The starting design was a 118-residue nanobody directed against a DUF2087 domain-containing protein from Dermabacter. All structures and outcomes described here are model predictions, and none has been checked by experiment. Residues are numbered sequentially along each chain, not by an antibody scheme.

Target sequence: MTATAHARNTDPHTSHEAAATVKVTRNRLALLTFIKTSMPRQFTDKQLVAAYTKAQGRPGVPEQAESGIRTRRKELADANLLHNIGTVRNGRRPEQLWEVAA

Starting nanobody: EVQLVESGGGLVQPGGSLRLSCAASDYSISFDIMGWYRQAPGKGREFVAAIDSGGNTLYADSVKGRFTISRDNSKNTVYLQMNSLRAEDTAVYYCAAMSLDDPDKDYWGQGTQVTVSS

Backbone model:
């Protein structure tokens, strides 16, 4: 048995599915950290998208499209890392209000 | 040369436990996301667990509550504690180091076999 290090995400042992899940994993954890360090305790998706978009490109804040940010937020909520704490009205439509789970 | 070396795999009965380790050399893992992925025969490589530099963790639904990822930056090592193992956990488990800012800096280990069989 030969121990061999793999050095790149384009390594022939890596599938397209593994590469896609690496990107999603990276973006989800980056968003969670951004929420914990840079958002008010309670926030809406509009507020999150605006703040993240303004900050992305800085170290630790990889670029994500608006739809990606919303999808990652949903995944964090589905994993019980964020809680829905009600709705607010910021116009004609109510918006969901989120906070980090304890 | 950067190396990630997995260890701790083996044969175990259903309901058993294993602890996987991934030691990095020539590369500090302190600022990366560290993760575990697995690949069963005939299937694609799938996400198992990840931990970032701040200790935040993610788990696949299929392992949540049974597996625990942890890291020890002083030993440049990440771990996967696998409890309540099932036959469907049988796979080659791969360690990955994932950069937040540069996807071309992702590193993978060679894998360690985990077999859960009666």

The nanobody lay along a helical stretch of the target. Its framework residues Y37, F47 and W108, with M98 of CDR3, covered the target's T21, V22 and T25. I33 of CDR1 met target R26 and L29, while in CDR2, L58 rested against target R28 and L29, and N56 hydrogen-bonded to target T33 and K36. CDR3 held target R26 through a backbone hydrogen bond from S99 and a salt bridge from D106, and also reached the target loop around G60.

## Trial 1: P103→L

The CDR3 substitution P103→L was predicted to be advantageous. Proline had only grazed target R26, whereas leucine lay against both R26 and the loop residue P62, and the binder's L100 also gained contact with R26. The longer nonpolar side chain probably helped to cover the aliphatic part of the arginine. This variant became the current lead.

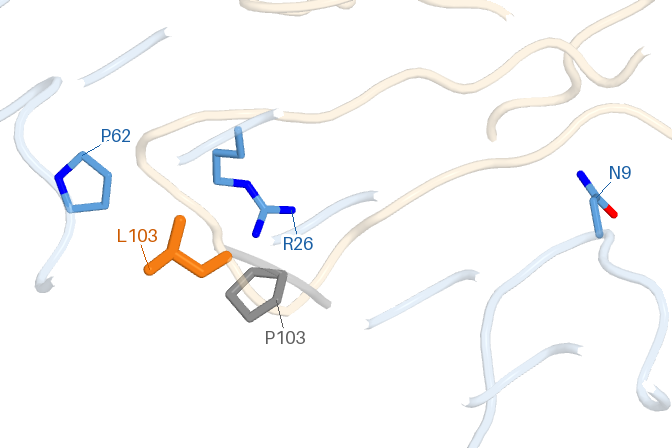
P103→L beside target R26 and P62, with the old side chain gray, the new one orange and target residues blue. Throughout, dashed lines are the polar contacts of just the one model drawn; the text counts only contacts that most of the models share.

## Trial 2: I33→F

I33→F, in CDR1, was predicted to be severely damaging. Isoleucine had sat against target R26 and L29, but with phenylalanine the nanobody could not be placed reliably. The ring may have been too bulky for its surroundings in this design, and the variant was dropped.

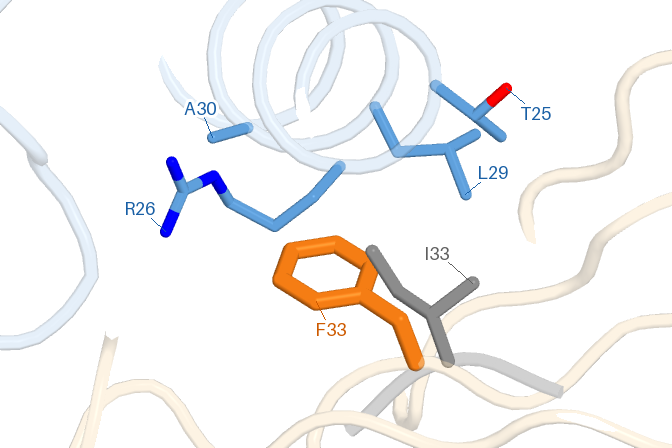
I33→F with target T25, R26, L29 and A30.

## Trial 3: K105→R

With K105→R in CDR3, predicted binding was weaker. Lysine had made no consistent contact, and arginine only brushed target R26. The nanobody moved, bringing its M98 against target T25. Proximity of like charges may have been unfavorable, but these contacts offered no firm explanation. K105 was retained.

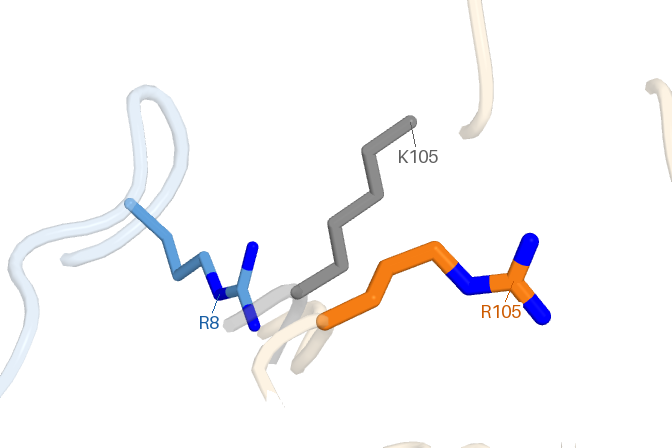
K105→R with target R8.

## Trial 4: I29→F, D32→F, I33→F

Combining I29→F, D32→F and I33→F in CDR1 made predicted binding much weaker. Of the original residues, only I33 had steadily engaged the target, and the variant had no dependable binding arrangement. The added phenylalanines thus did not rescue I33→F, and the current lead was unchanged.

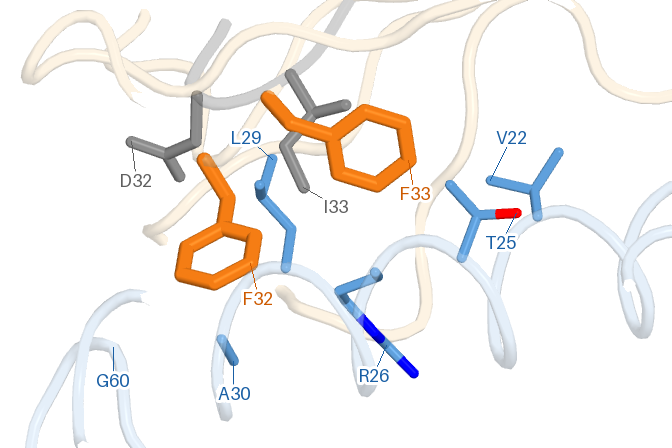
I33→F and D32→F with target V22, T25, R26, L29 and A30.

## Trial 5: D32→F, I33→F, M98→V

D32→F and I33→F, joined by M98→V in CDR3, were predicted to be advantageous. Where aspartate had made no lasting contact, F32 covered target R26, L29 and A30. F33 kept the contacts of isoleucine and extended to target V22 and T25, while V98 touched V22 more lightly than methionine had. As the nanobody resettled, its backbone hydrogen bond to target R26 passed from S99 to L103, and L103 replaced L100 against target G60.

Both earlier F33 variants had retained M98, which suggests that the smaller valine made room for the ring, although no trial isolated this effect. All three substitutions entered the current lead.

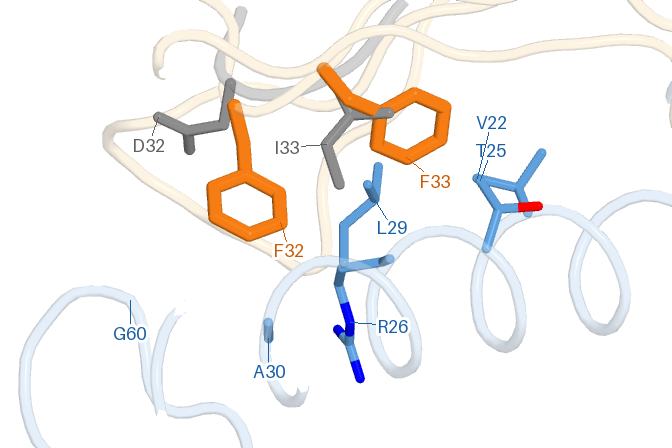
I33→F and D32→F with target V22, T25, R26, L29 and A30.

## Trial 6: F32→H, D52→S, D104→Q

Predicted binding fell sharply with F32→H, D52→S and D104→Q, spread across the three CDRs. In the current lead, F32 covered the target helix, D52 lay against target L29, and D104 formed a salt bridge with target R26. The variant could not be docked convincingly. A more polar ring and the lost charge pairing were both plausible causes, and the set was discarded.

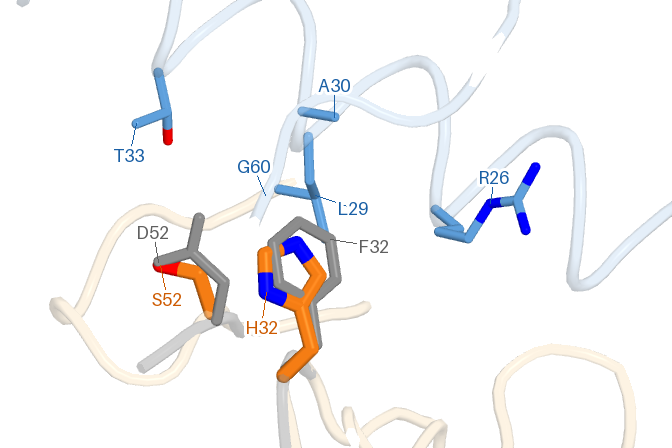
F32→H and D52→S laid onto the earlier design's pose, with target R26, L29, A30 and T33.

## Trial 7: F33→R, N56→S

F33→R with N56→S was predicted to be highly damaging. F33 had occupied the center of the interface, and N56 had hydrogen-bonded to target T33 and K36. No credible complex emerged. Arginine would have brought positive charge next to target R26 and onto a largely nonpolar patch, though the shorter serine may also have contributed. Neither was kept.

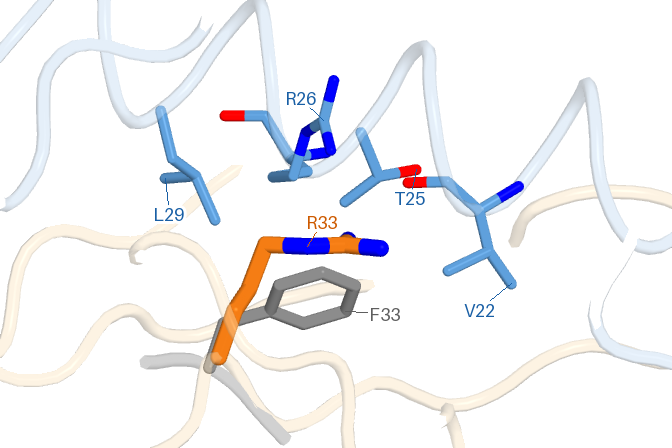
F33→R laid onto the earlier design's pose, with target V22, T25, R26 and L29.

## Trial 8: I29→F, D106→V

Predicted binding was stronger with I29→F in CDR1 and D106→V in CDR3. Binder position 29 had no steady contact before or after. D106, no longer paired with target R26 as it had been at the start, only skimmed target V22, and valine made fuller contact there. This nonpolar pairing was the likelier source of the gain, but an indirect effect of F29 could not be excluded. Both were carried into the current lead.

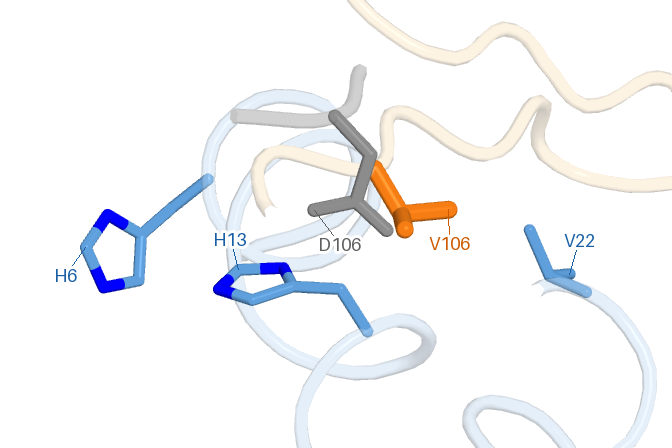
D106→V with target H6, H13 and V22.

## Trial 9: F32→P, L58→E, L103→V

Together, F32→P, L58→E and L103→V greatly weakened predicted binding. Proline gave up the contacts of F32 with target R26 and A30. Valine kept the backbone hydrogen bond to R26 but no longer reached target G60 and P62. E58 stayed against target L29 and formed a salt bridge with R28, while the repositioned nanobody lost the bridge between its D104 and target R26. The new polar contacts apparently could not offset these losses, and the variant was set aside.

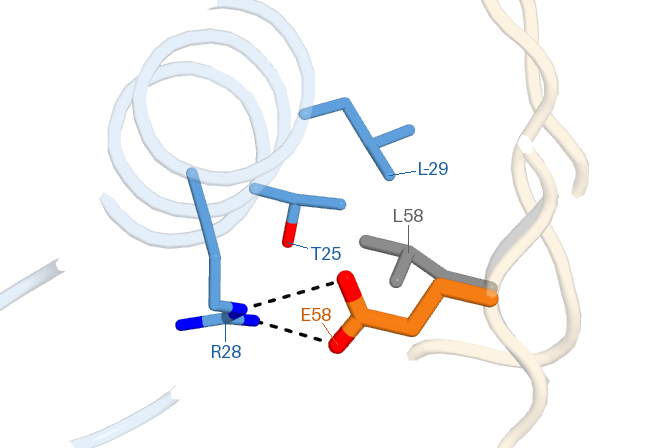
L58→E with target T25, R28 and L29, the old binder laid onto the new pose.

## Trial 10: F33→M

On its own, F33→M was predicted to be strongly damaging. Methionine still met target R26 and L29 but missed V22 and T25. The nanobody shifted, and the neighboring F32 lost its hold on target R26 and A30. Hydrophobicity alone seemed insufficient: in this design, the broad, rigid ring probably also positioned the residues around it. F33 stayed.

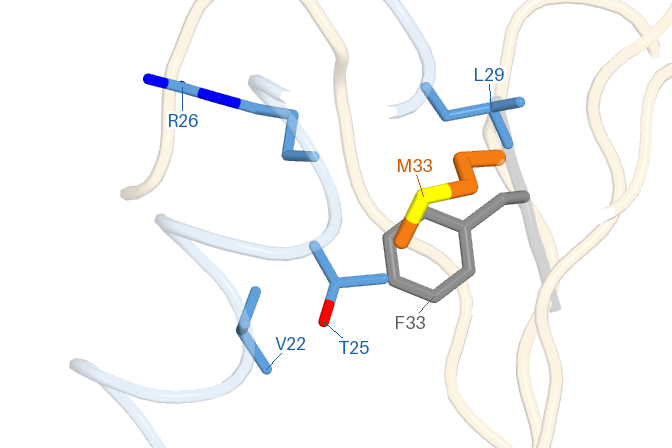
F33→M with target V22, T25, R26 and L29.

## Trial 11: N56→I

The CDR2 substitution N56→I gave weaker predicted binding. Isoleucine kept contact with target L32 and added L29, but could not reproduce the hydrogen bonds of asparagine to target T33 and K36. Those bonds appeared to be worth more than the extra nonpolar contact, and N56 was retained.

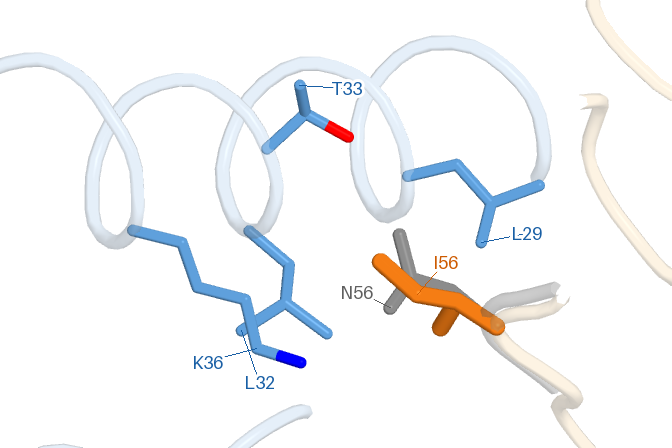
N56→I with target L29, L32, T33 and K36.

## Trial 12: L58→V, L103→F, K105→P

L58→V, L103→F and K105→P were jointly predicted to be very damaging. L58 had rested on target R28 and L29, L103 had fitted against target G60 and P62, and K105 had had no regular partner. The variant's placement was too uncertain to interpret. Lost reach at 58, added bulk at 103 or a proline-constrained CDR3 could each have been responsible, and none was adopted.

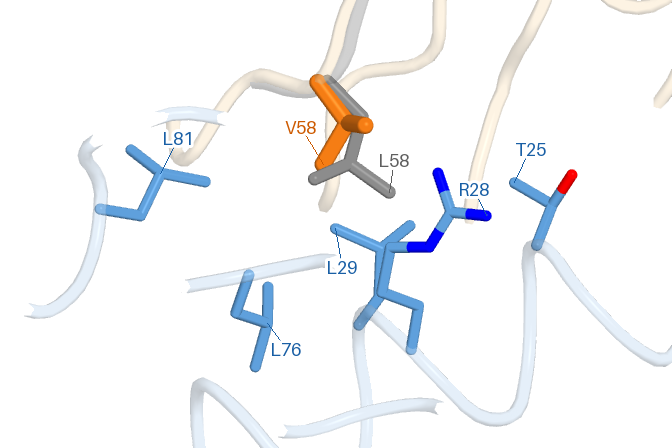
L58→V laid onto the earlier design's pose, with target T25, R28, L29, L76 and L81.

## Trial 13: F32→D, V98→E, V106→D

The acidic substitutions F32→D, V98→E and V106→D left predicted binding far weaker. E98 formed a salt bridge with target R26 and D106 remained against target V22, but D32 lost the ring's contacts. In the altered arrangement, the hydrogen bonds from binder L103 to target R26 and from binder N56 to target K36 disappeared. As in trial 9, a new salt bridge did not appear to compensate, and the current lead stood.

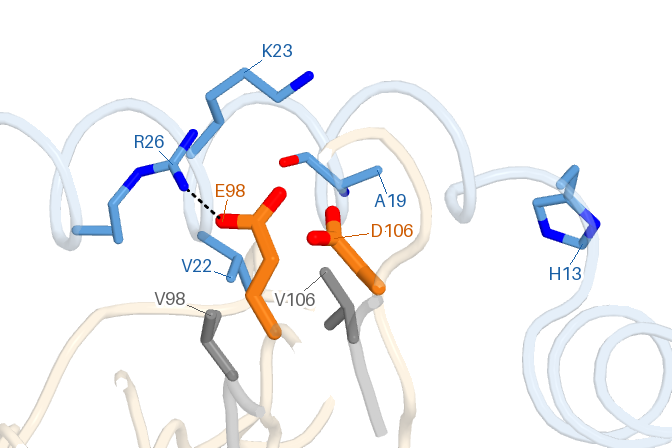
V106→D and V98→E with target A19, V22, K23 and R26.

## Trial 14: F32→R, D104→V, V106→L

A large loss of predicted binding followed F32→R, D104→V and V106→L. No trustworthy structure of the complex was obtained. The changes would have placed a positive charge near target R26, removed its acidic partner and enlarged the side chain facing target V22. Their effects could not be separated, and all were dropped.

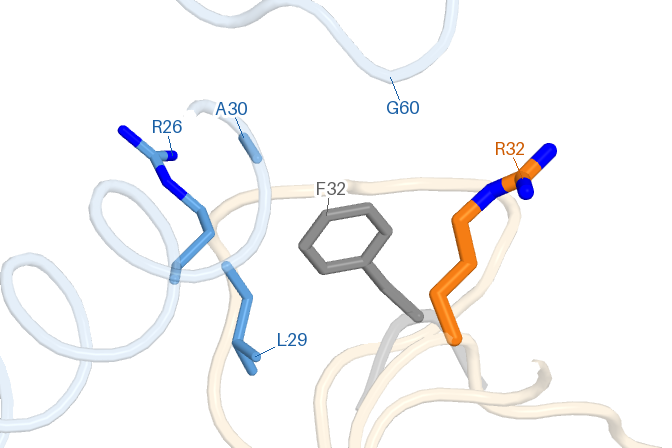
F32→R laid onto the earlier design's pose, with target R26, L29, A30 and G60.

## Trial 15: F33→E, D104→N

F33→E with D104→N was predicted to be markedly damaging. Like methionine, glutamate met target R26 and L29 without reaching V22 or T25. Neutral N104 lost the salt bridge to R26 and only glanced off target R8 as the nanobody moved. An acid at 33 seemed to replace neither the ring nor the charge at 104, and the pair was rejected.

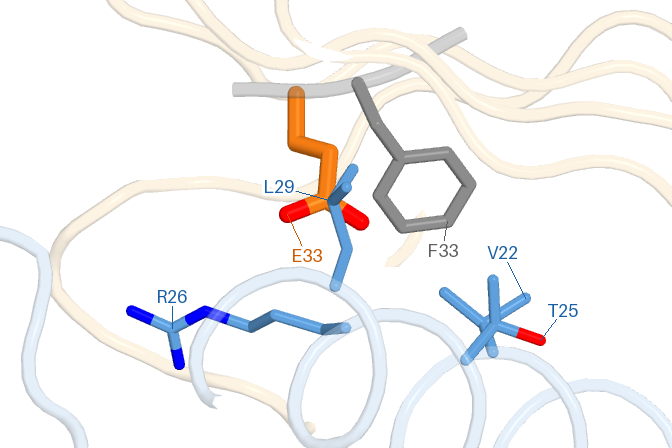
F33→E with target V22, T25, R26 and L29.

## Trial 16: F32→L, F33→R

Predicted binding was much weaker after F32→L and F33→R. Both rings had lain against the target helix around R26, and without them no well-defined complex was found. The result echoed trial 7, consistent with arginine being poorly suited to position 33, but left the effect of L32 in the binder unresolved. The current lead kept both phenylalanines.

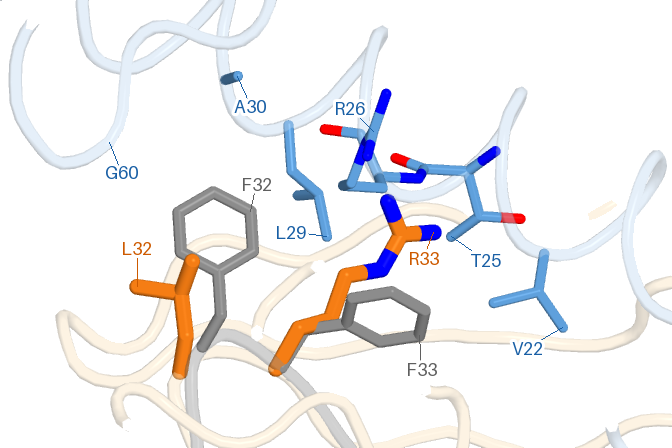
F33→R and F32→L laid onto the earlier design's pose, with target V22, T25, R26, L29 and A30.

## Trial 17: L58→W

The single substitution L58→W was predicted to be severely damaging. Tryptophan kept contact with target R28 but left L29, reaching instead toward E75, A79 and L81. The nanobody was displaced, and its Y37 lost contact with target T21. The large ring probably gained peripheral contacts at the expense of the fit along the main helix. L58 was kept.

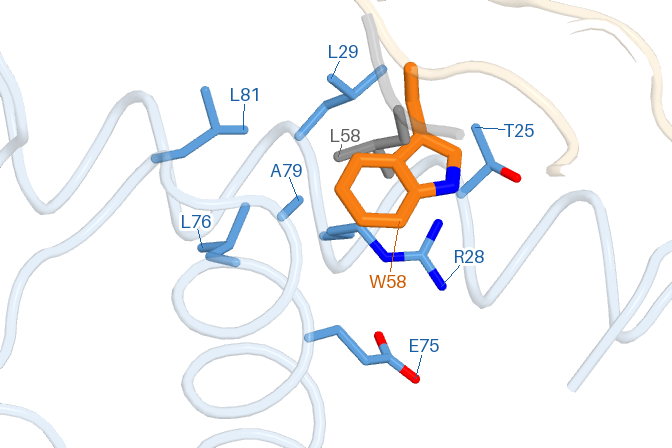
L58→W with target R28, L29, E75, A79 and L81.

## Trial 18: N56→S

N56→S, this time alone, weakened predicted binding. Serine preserved the hydrogen bond to target K36 but lost the one to T33 and the contact with target L32. Together with trial 11, this suggested that the position needed both the reach and the polarity of asparagine, which was retained. The milder loss also implicated F33→R in the larger one of trial 7.

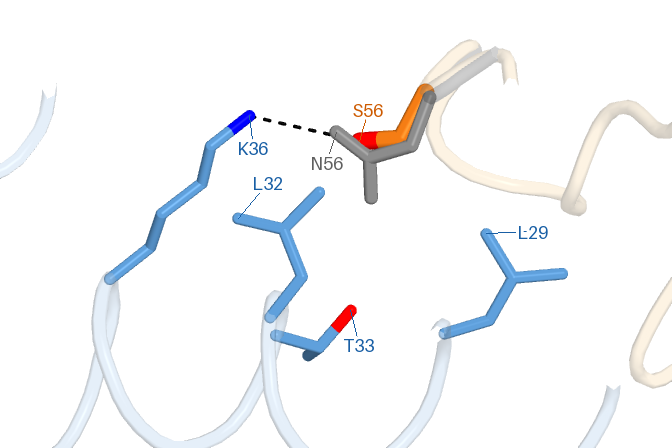
N56→S with target L32, T33 and K36.

## Trial 19: F32→D, F33→I, V106→S

Restoring the original residues with F32→D and F33→I, alongside V106→S, made predicted binding far weaker. D32 had no stable contact, I33 covered only target R26 and L29, and S106 barely reached target N9 and V22. CDR3 also sat differently, with L100 taking over the backbone hydrogen bond to target R26 and L103 leaving target P62. Reduced nonpolar coverage was the probable cause, and the variant was not kept.

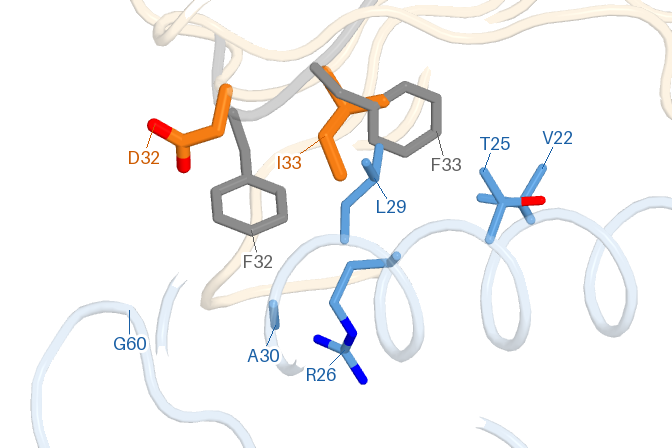
F33→I and F32→D with target V22, T25, R26, L29 and A30.

The best design overall was that of trial 8, carrying I29→F, D32→F, I33→F, M98→V, P103→L and D106→V. Its interface was modelled with confidence, and its predicted binding was much stronger than that of the starting nanobody.

Final nanobody: EVQLVESGGGLVQPGGSLRLSCAASDYSFSFFFMGWYRQAPGKGREFVAAIDSGGNTLYADSVKGRFTISRDNSKNTVYLQMNSLRAEDTAVYYCAAVSLDDLDKVYWGQGTQVTVSS

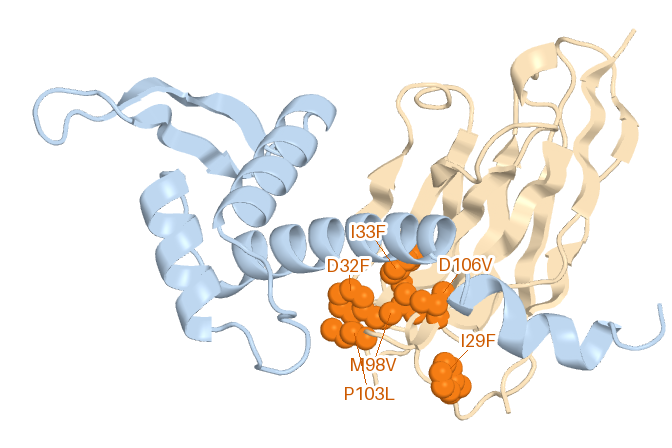
The final complex, with the target pale blue, the binder pale orange and side chains that differ from the start shown as orange spheres.

For this target, the predictions favored close nonpolar coverage of the helical face formed by V22, T25, R26, L29 and A30. Phenylalanines at binder positions 32 and 33 supplied it, provided, apparently, that position 98 was small. Framework residues Y37, F47 and W108, with valine at 106, extended the coverage toward target A18. Leucine suited position 58, against target R28 and L29, and position 103, against the target loop at G60 and P62. The favored polar contacts were specific: asparagine at 56 for target T33 and K36, and the backbone of 103 and an aspartate at 104 for target R26, although 104 was never varied alone.

The predictions argued against giving up either CDR1 ring, placing a ring at 33 while keeping M98, enlarging 58 to tryptophan, and making 56 shorter or nonpolar. Arginine near target R26 was also disfavored, as were designs that gained a salt bridge while surrendering nonpolar contact with the helix.